# A nanobody against a strand and loop of a Roadblock/LC7 protein

A binder that approaches an exposed β-strand has to replace water at the backbone with well-aligned hydrogen bonds, while fitting the oily and charged side chains around it. That was the problem posed by this site on a Roadblock/LC7 family protein from Catenulispora. All structures and binding effects described here are computational predictions, not measurements.

Target sequence: MSLSAAFESPGVIGAALVDAVTGLAYRASGDFSAVGEAHETAELTTLIAEGLHEAGAAGELESVVVTTSGLHEIVHAVPGRAPLNSVVLVLALERERANLALAVRETASLAESILT

Starting nanobody: EVQLAESGGGLVEPGGSLRLSCAASGRTSNLGPMGWGRQAPGKQRELVATISRDGSTKYVDSVKGRFTISRDNAKNTVYLQMNSLKPEDTAVYYCNAEWYGDDKDLYLSWGQGTQVTVSS

Numbering is sequential along each chain and follows no antibody scheme. At the start, the binder's CDR3 loop lay along the target strand, with Leu106 and Leu108 making backbone hydrogen bonds to target Ala28 and Tyr26. Binder Asp105 and Tyr107 engaged target Arg27, while framework residues Gln44 and Trp110 rested on target Val21 and Leu24.

## The strand pairing and its neighboring loop

The first variant was Y107S+L108I. Binder Tyr107 had lain against target Arg27 and hydrogen-bonded to it, and Leu108 had covered target Leu24, Ala25 and Tyr26. For binding to the target, the pair was predicted to be harmful. No reliable binding geometry emerged. Serine offers little surface and isoleucine branches next to the backbone, so either could have unsettled the pairing.

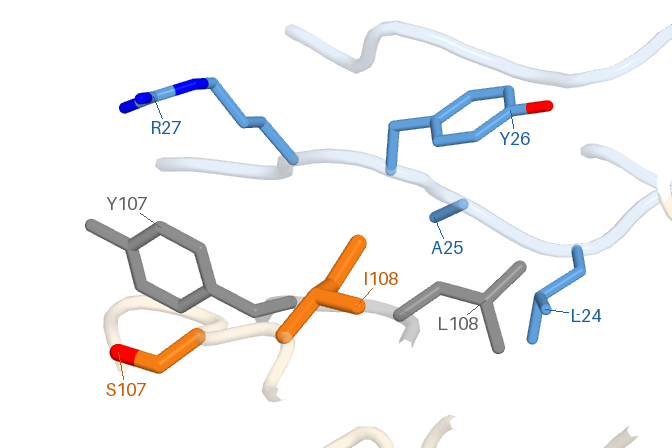
Y107S+L108I beside target Leu24, Ala25, Tyr26 and Arg27, with old side chains in gray, new ones in orange and target residues in blue. Each close-up shows one of several predicted models, with close polar atoms joined by dashes; the text follows the consensus of the predictions, so the two can differ.

E98Q altered a CDR3 glutamate that only grazed target Leu24. In the model, it likely made the nanobody a tighter binder, and it was carried forward. Gln98 hydrogen-bonded to the backbone of target Ala25. An amide can donate a hydrogen bond where a carboxylate cannot, and it probably costs less to bury beside a leucine.

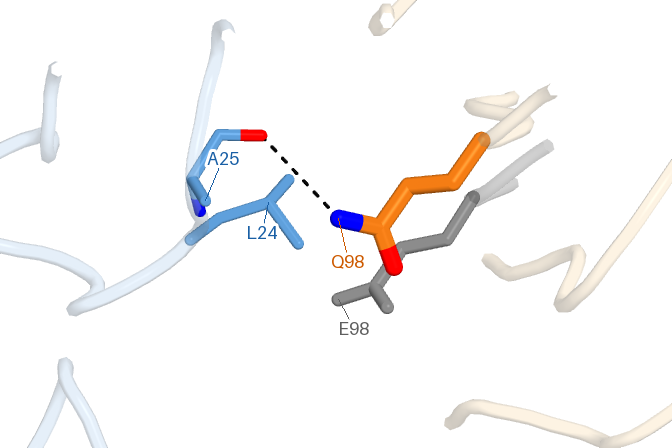
E98Q with target Leu24 and Ala25.

Q98E+Y107H+L108Q replaced the binder residues that bonded to target Ala25, engaged Arg27, and covered Leu24 and Tyr26, respectively. Relative to the best design so far, it greatly weakened the predicted association. The model could not place the binder convincingly. Restoring the charge at 98 and putting a polar group on a greasy patch were both plausible costs.

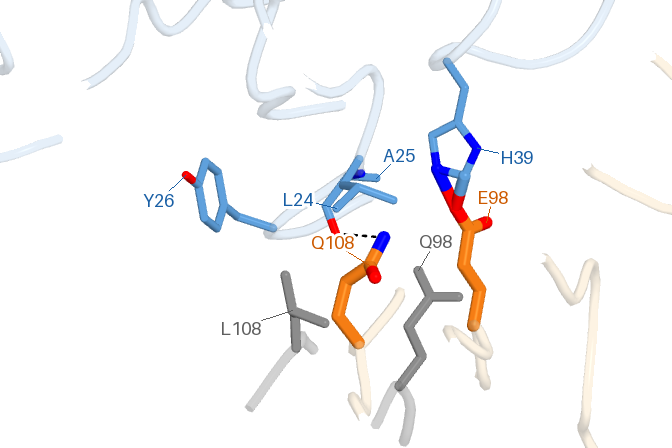
Q98E and L108Q with target Leu24, Ala25, Tyr26 and His39.

L108V alone shortened the binder leucine lying on target Leu24 and Tyr26. This variant was predicted to be a much weaker binder, and its placement was uncertain. In this setting, valine may have been too short to cover both target residues.

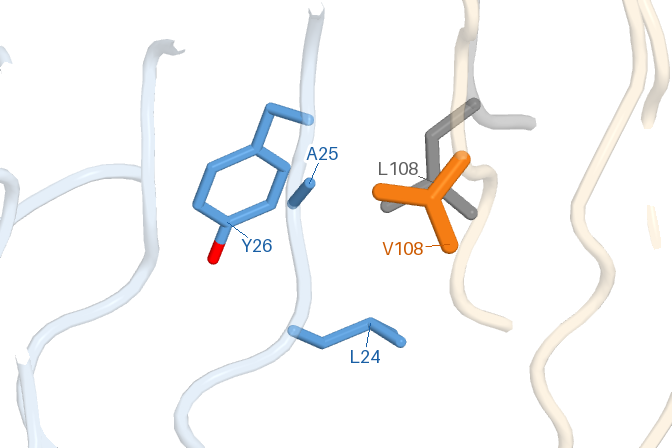
L108V with target Leu24, Ala25 and Tyr26.

## CDR2 and the CDR3 residues around target Arg27

K58D reversed the charge of a CDR2 lysine that brushed target Glu37. In silico, affinity declined relative to the best design so far. Asp58 made no lasting contact, and repulsion from the target glutamate may have replaced a weak attraction.

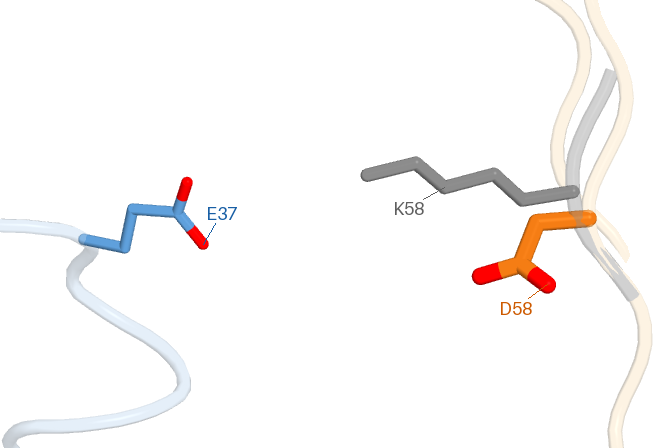
K58D with target Glu37.

D103Y+L106W+L108M changed binder Asp103, which formed a salt bridge with target Arg27, and the two strand-pairing leucines that sat on target Ala28, Leu24 and Tyr26. Predicted binding deteriorated sharply, leaving no dependable pose. Loss of the charge pair or crowding by tryptophan could have contributed, but the three effects could not be separated.

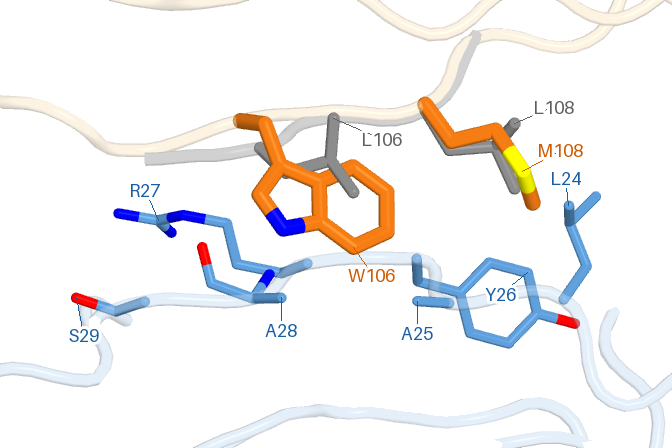
L106W and L108M, laid onto the earlier design's pose, with target Leu24 through Ser29.

D103N+Y107W changed two binder partners of target Arg27, the salt-bridging aspartate and the hydrogen-bonding tyrosine. The computed effect on binding was severely harmful, and the complex was poorly defined. Asparagine lacks the charge and tryptophan lacks the hydroxyl, so the arginine may have lost both polar interactions.

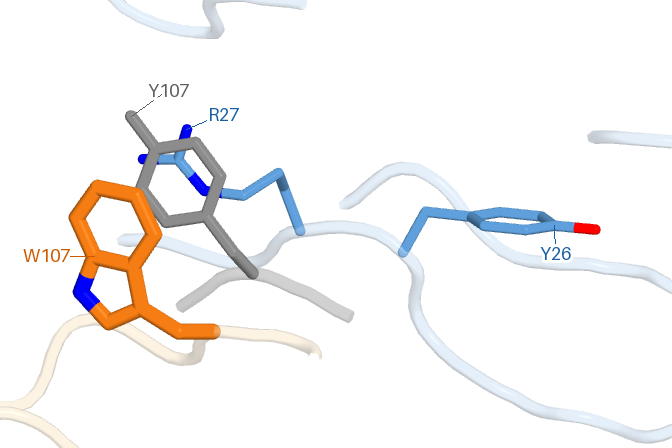
Y107W with target Tyr26 and Arg27.

P33A+K58H+L108V combined a CDR1 proline that had no steady contact, the lysine near target Glu37, and the leucine on target Leu24 and Tyr26. Together they likely made a tighter binder in the model, and this became the best design so far.

The pose shifted. Binder Ala33 and His58 lightly touched target Leu24 and Thr22, while Val108 kept its backbone bond and packing with target Tyr26. Binder Leu47 gained contact with target Asp19, and Leu106 with Ala25 and Arg27. Binder Tyr107 lost its hydrogen bond to Arg27, and Trp110 left Leu24. Since L108V alone had fared badly, its companions presumably changed the setting it occupied, though neither could be credited individually.

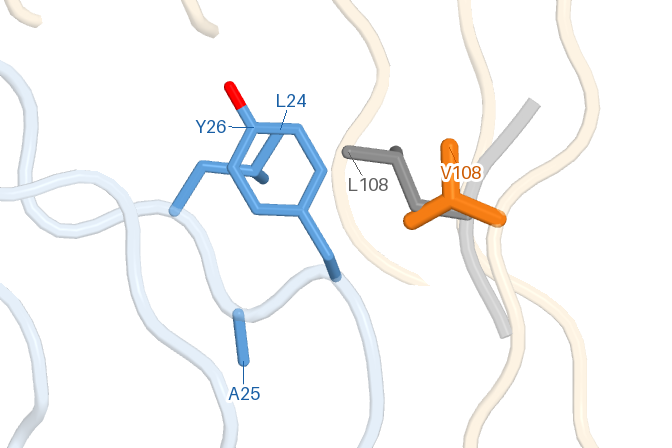
L108V with target Leu24, Ala25 and Tyr26.

## CDR3 between target Phe32 and the strand

Y100H+L106A changed two binder residues that now touched target Phe32. Leu106 also lay against target Ala25, Arg27 and Ala28. Relative to the best design so far, the pair markedly weakened the modelled association, and no credible pose was found. Both substitutions probably removed nonpolar cover from the phenylalanine.

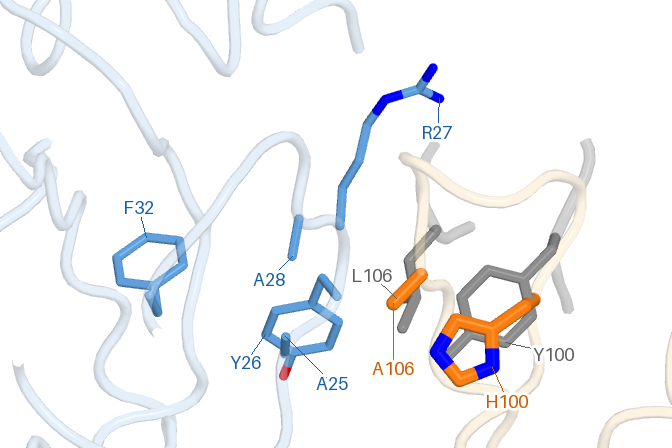
Y100H+L106A with target Ala25 through Ala28 and Phe32.

L106V changed only that broadly packed leucine. The variant was predicted to be a far weaker binder, with no settled position on the target. Valine suits β-strands well, so the likelier problem was too little reach to span the strand and target Phe32.

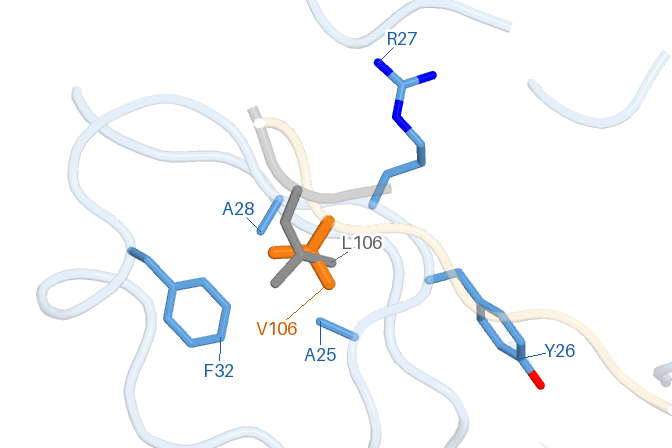
L106V with target Ala25 through Ala28 and Phe32.

D105E lengthened the binder aspartate that touched and hydrogen-bonded to target Ser29. In silico, affinity fell far below that of the best design so far. Yet Glu105 kept both interactions and added a salt bridge to target Arg27. The contacts did not explain the loss, a reminder that an extra salt bridge guarantees nothing.

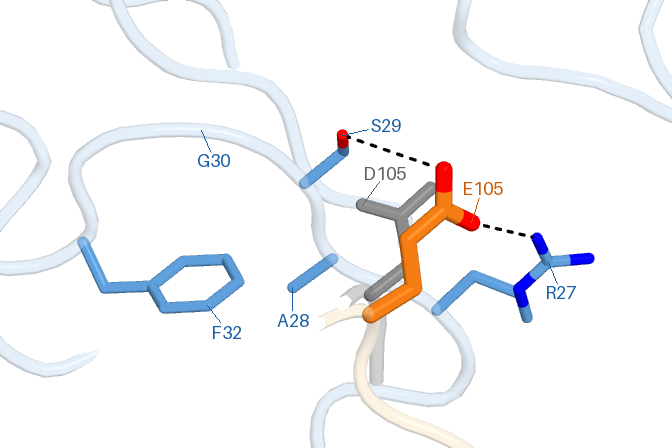
D105E with target Arg27 through Gly30 and Phe32.

Y100P replaced the binder ring resting on target Phe32. Predicted binding deteriorated steeply, and the model gave no trustworthy arrangement. Proline has little reach and restricts the backbone, so it may have distorted CDR3 as well as uncovering the phenylalanine.

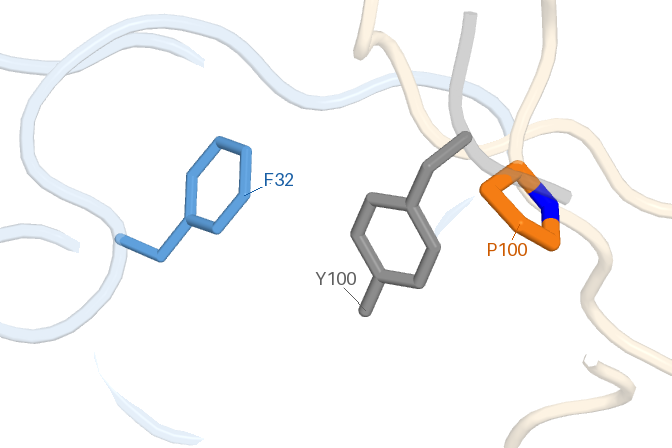
Y100P with target Phe32.

Y100H+Y107E exchanged the binder tyrosines that lay on target Phe32 and Arg27. For binding, the combination was predicted to be very harmful. His100 made no persistent contact, and Glu107 touched Arg27 without forming a salt bridge. Two packing surfaces had apparently been traded for polar groups that found no compensating bonds.

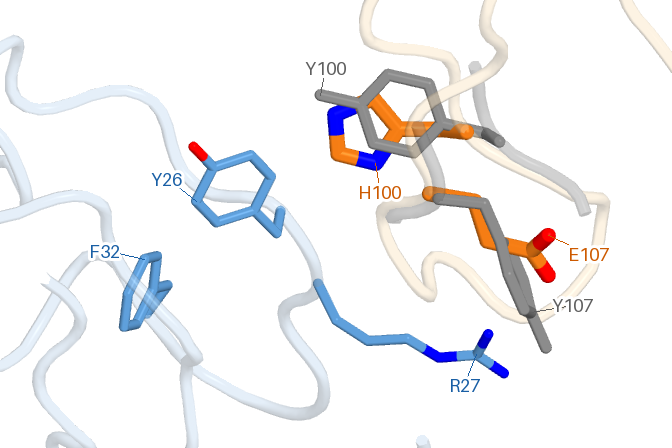
Y100H+Y107E with target Tyr26, Arg27 and Phe32.

## The wider binding face

Q98V+D105F+L106W replaced the binder side chains that hydrogen-bonded to target Ala25 and Ser29, along with the leucine between the strand and Phe32. The model suggested a much looser binder and could not position it reliably. Valine and phenylalanine cannot make those side-chain bonds, and two large rings may have crowded the strand.

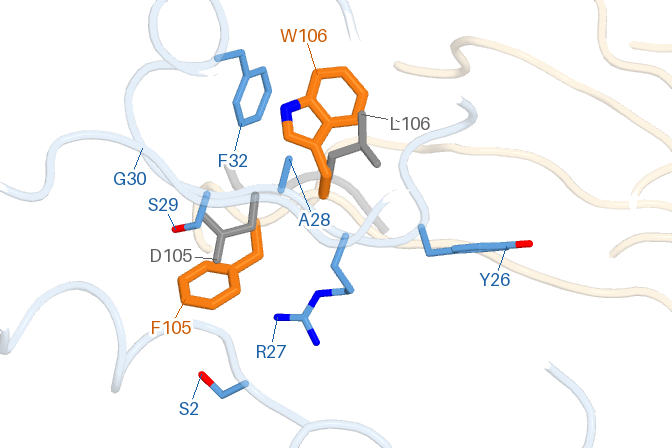
D105F and L106W, laid onto the earlier design's pose, with target Ser2, Tyr26 through Gly30 and Phe32.

R53I+H58D+Y107H changed binder Arg53, which had no regular target contact, His58 at the edge of target Thr22, and Tyr107 on target Arg27. Relative to the best design so far, it greatly weakened the predicted association, and the pose was unresolved. Asp58 and His107 had each appeared in earlier unfavorable variants, but no single cause was isolated here.

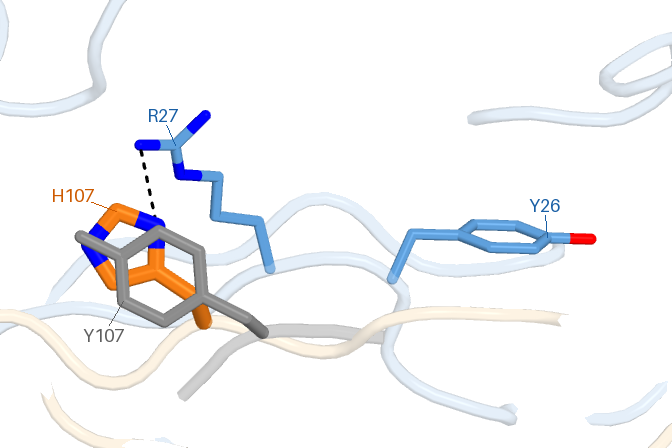
Y107H with target Tyr26 and Arg27.

Y100I+V108L altered the binder tyrosine on target Phe32 and the valine paired with target Tyr26. This variant was predicted to be a stronger binder than the best design so far, and it was kept. Ile100 still packed on Phe32, so that contact did not require a ring. Leu108 preserved the Tyr26 interactions and reached target Leu24 again. Fuller nonpolar coverage was a plausible reason, although the two substitutions were not tested separately.

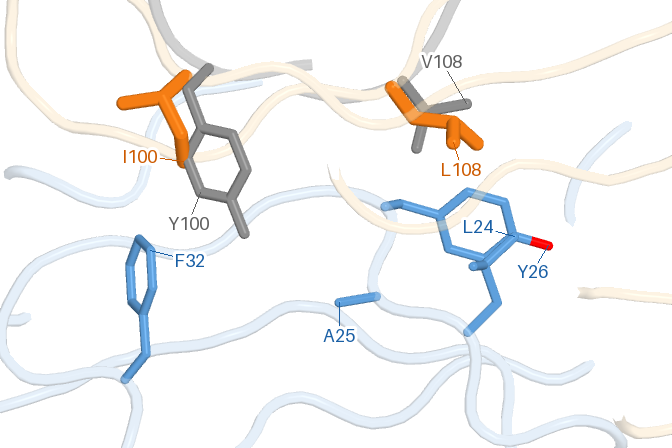
Y100I+V108L with target Leu24, Ala25, Tyr26 and Phe32.

## What this target wants from a binder

That variant was the best overall, carrying P33A+K58H+E98Q+Y100I, with position 108 back at leucine. Its predicted binding was far better than that of the starting design, although the modelled interface was only moderately certain.

Final nanobody: EVQLAESGGGLVEPGGSLRLSCAASGRTSNLGAMGWGRQAPGKQRELVATISRDGSTHYVDSVKGRFTISRDNAKNTVYLQMNSLKPEDTAVYYCNAQWIGDDKDLYLSWGQGTQVTVSS

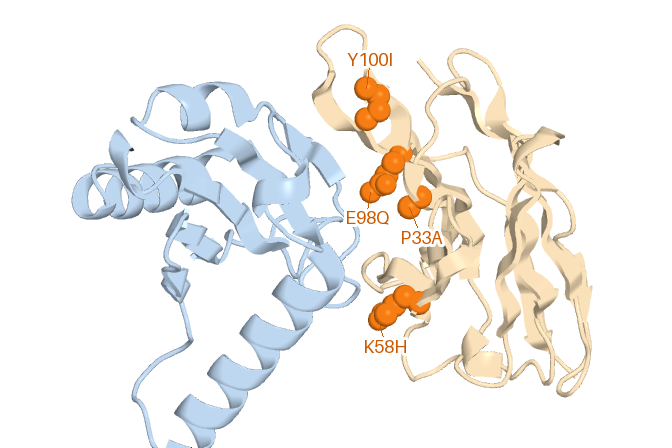
The whole final complex, with the target in pale blue, the binder in pale orange and side chains that differ from the start as orange spheres.

The predictions favored a CDR3 paired with the target strand through the backbones of binder Leu106 and Leu108. Position 106 did best with leucine, which reached target Phe32. Leucine at 108 covered target Leu24 and Tyr26, while valine was tolerated only alongside other changes. Binder position 100 suited a sizeable hydrophobic side chain against Phe32.

Around this core, the models favored a neutral amide at binder position 98 for the target Ala25 backbone, a short acid at 105 for target Ser29 and Arg27, and tyrosine at 107 against Arg27. Binder Leu47, Thr50 and His58 added packing around target Thr22 and Leu24, with His58 also reaching target His39.

The clearest things to avoid, by these predictions, were valine at binder position 106, glutamate at 98 or 105, proline at 100 and aspartate at 58. Every variant that replaced Tyr107 or Asp103, or put tryptophan at 106, also fared worse, but always in combination, so those cautions are less certain.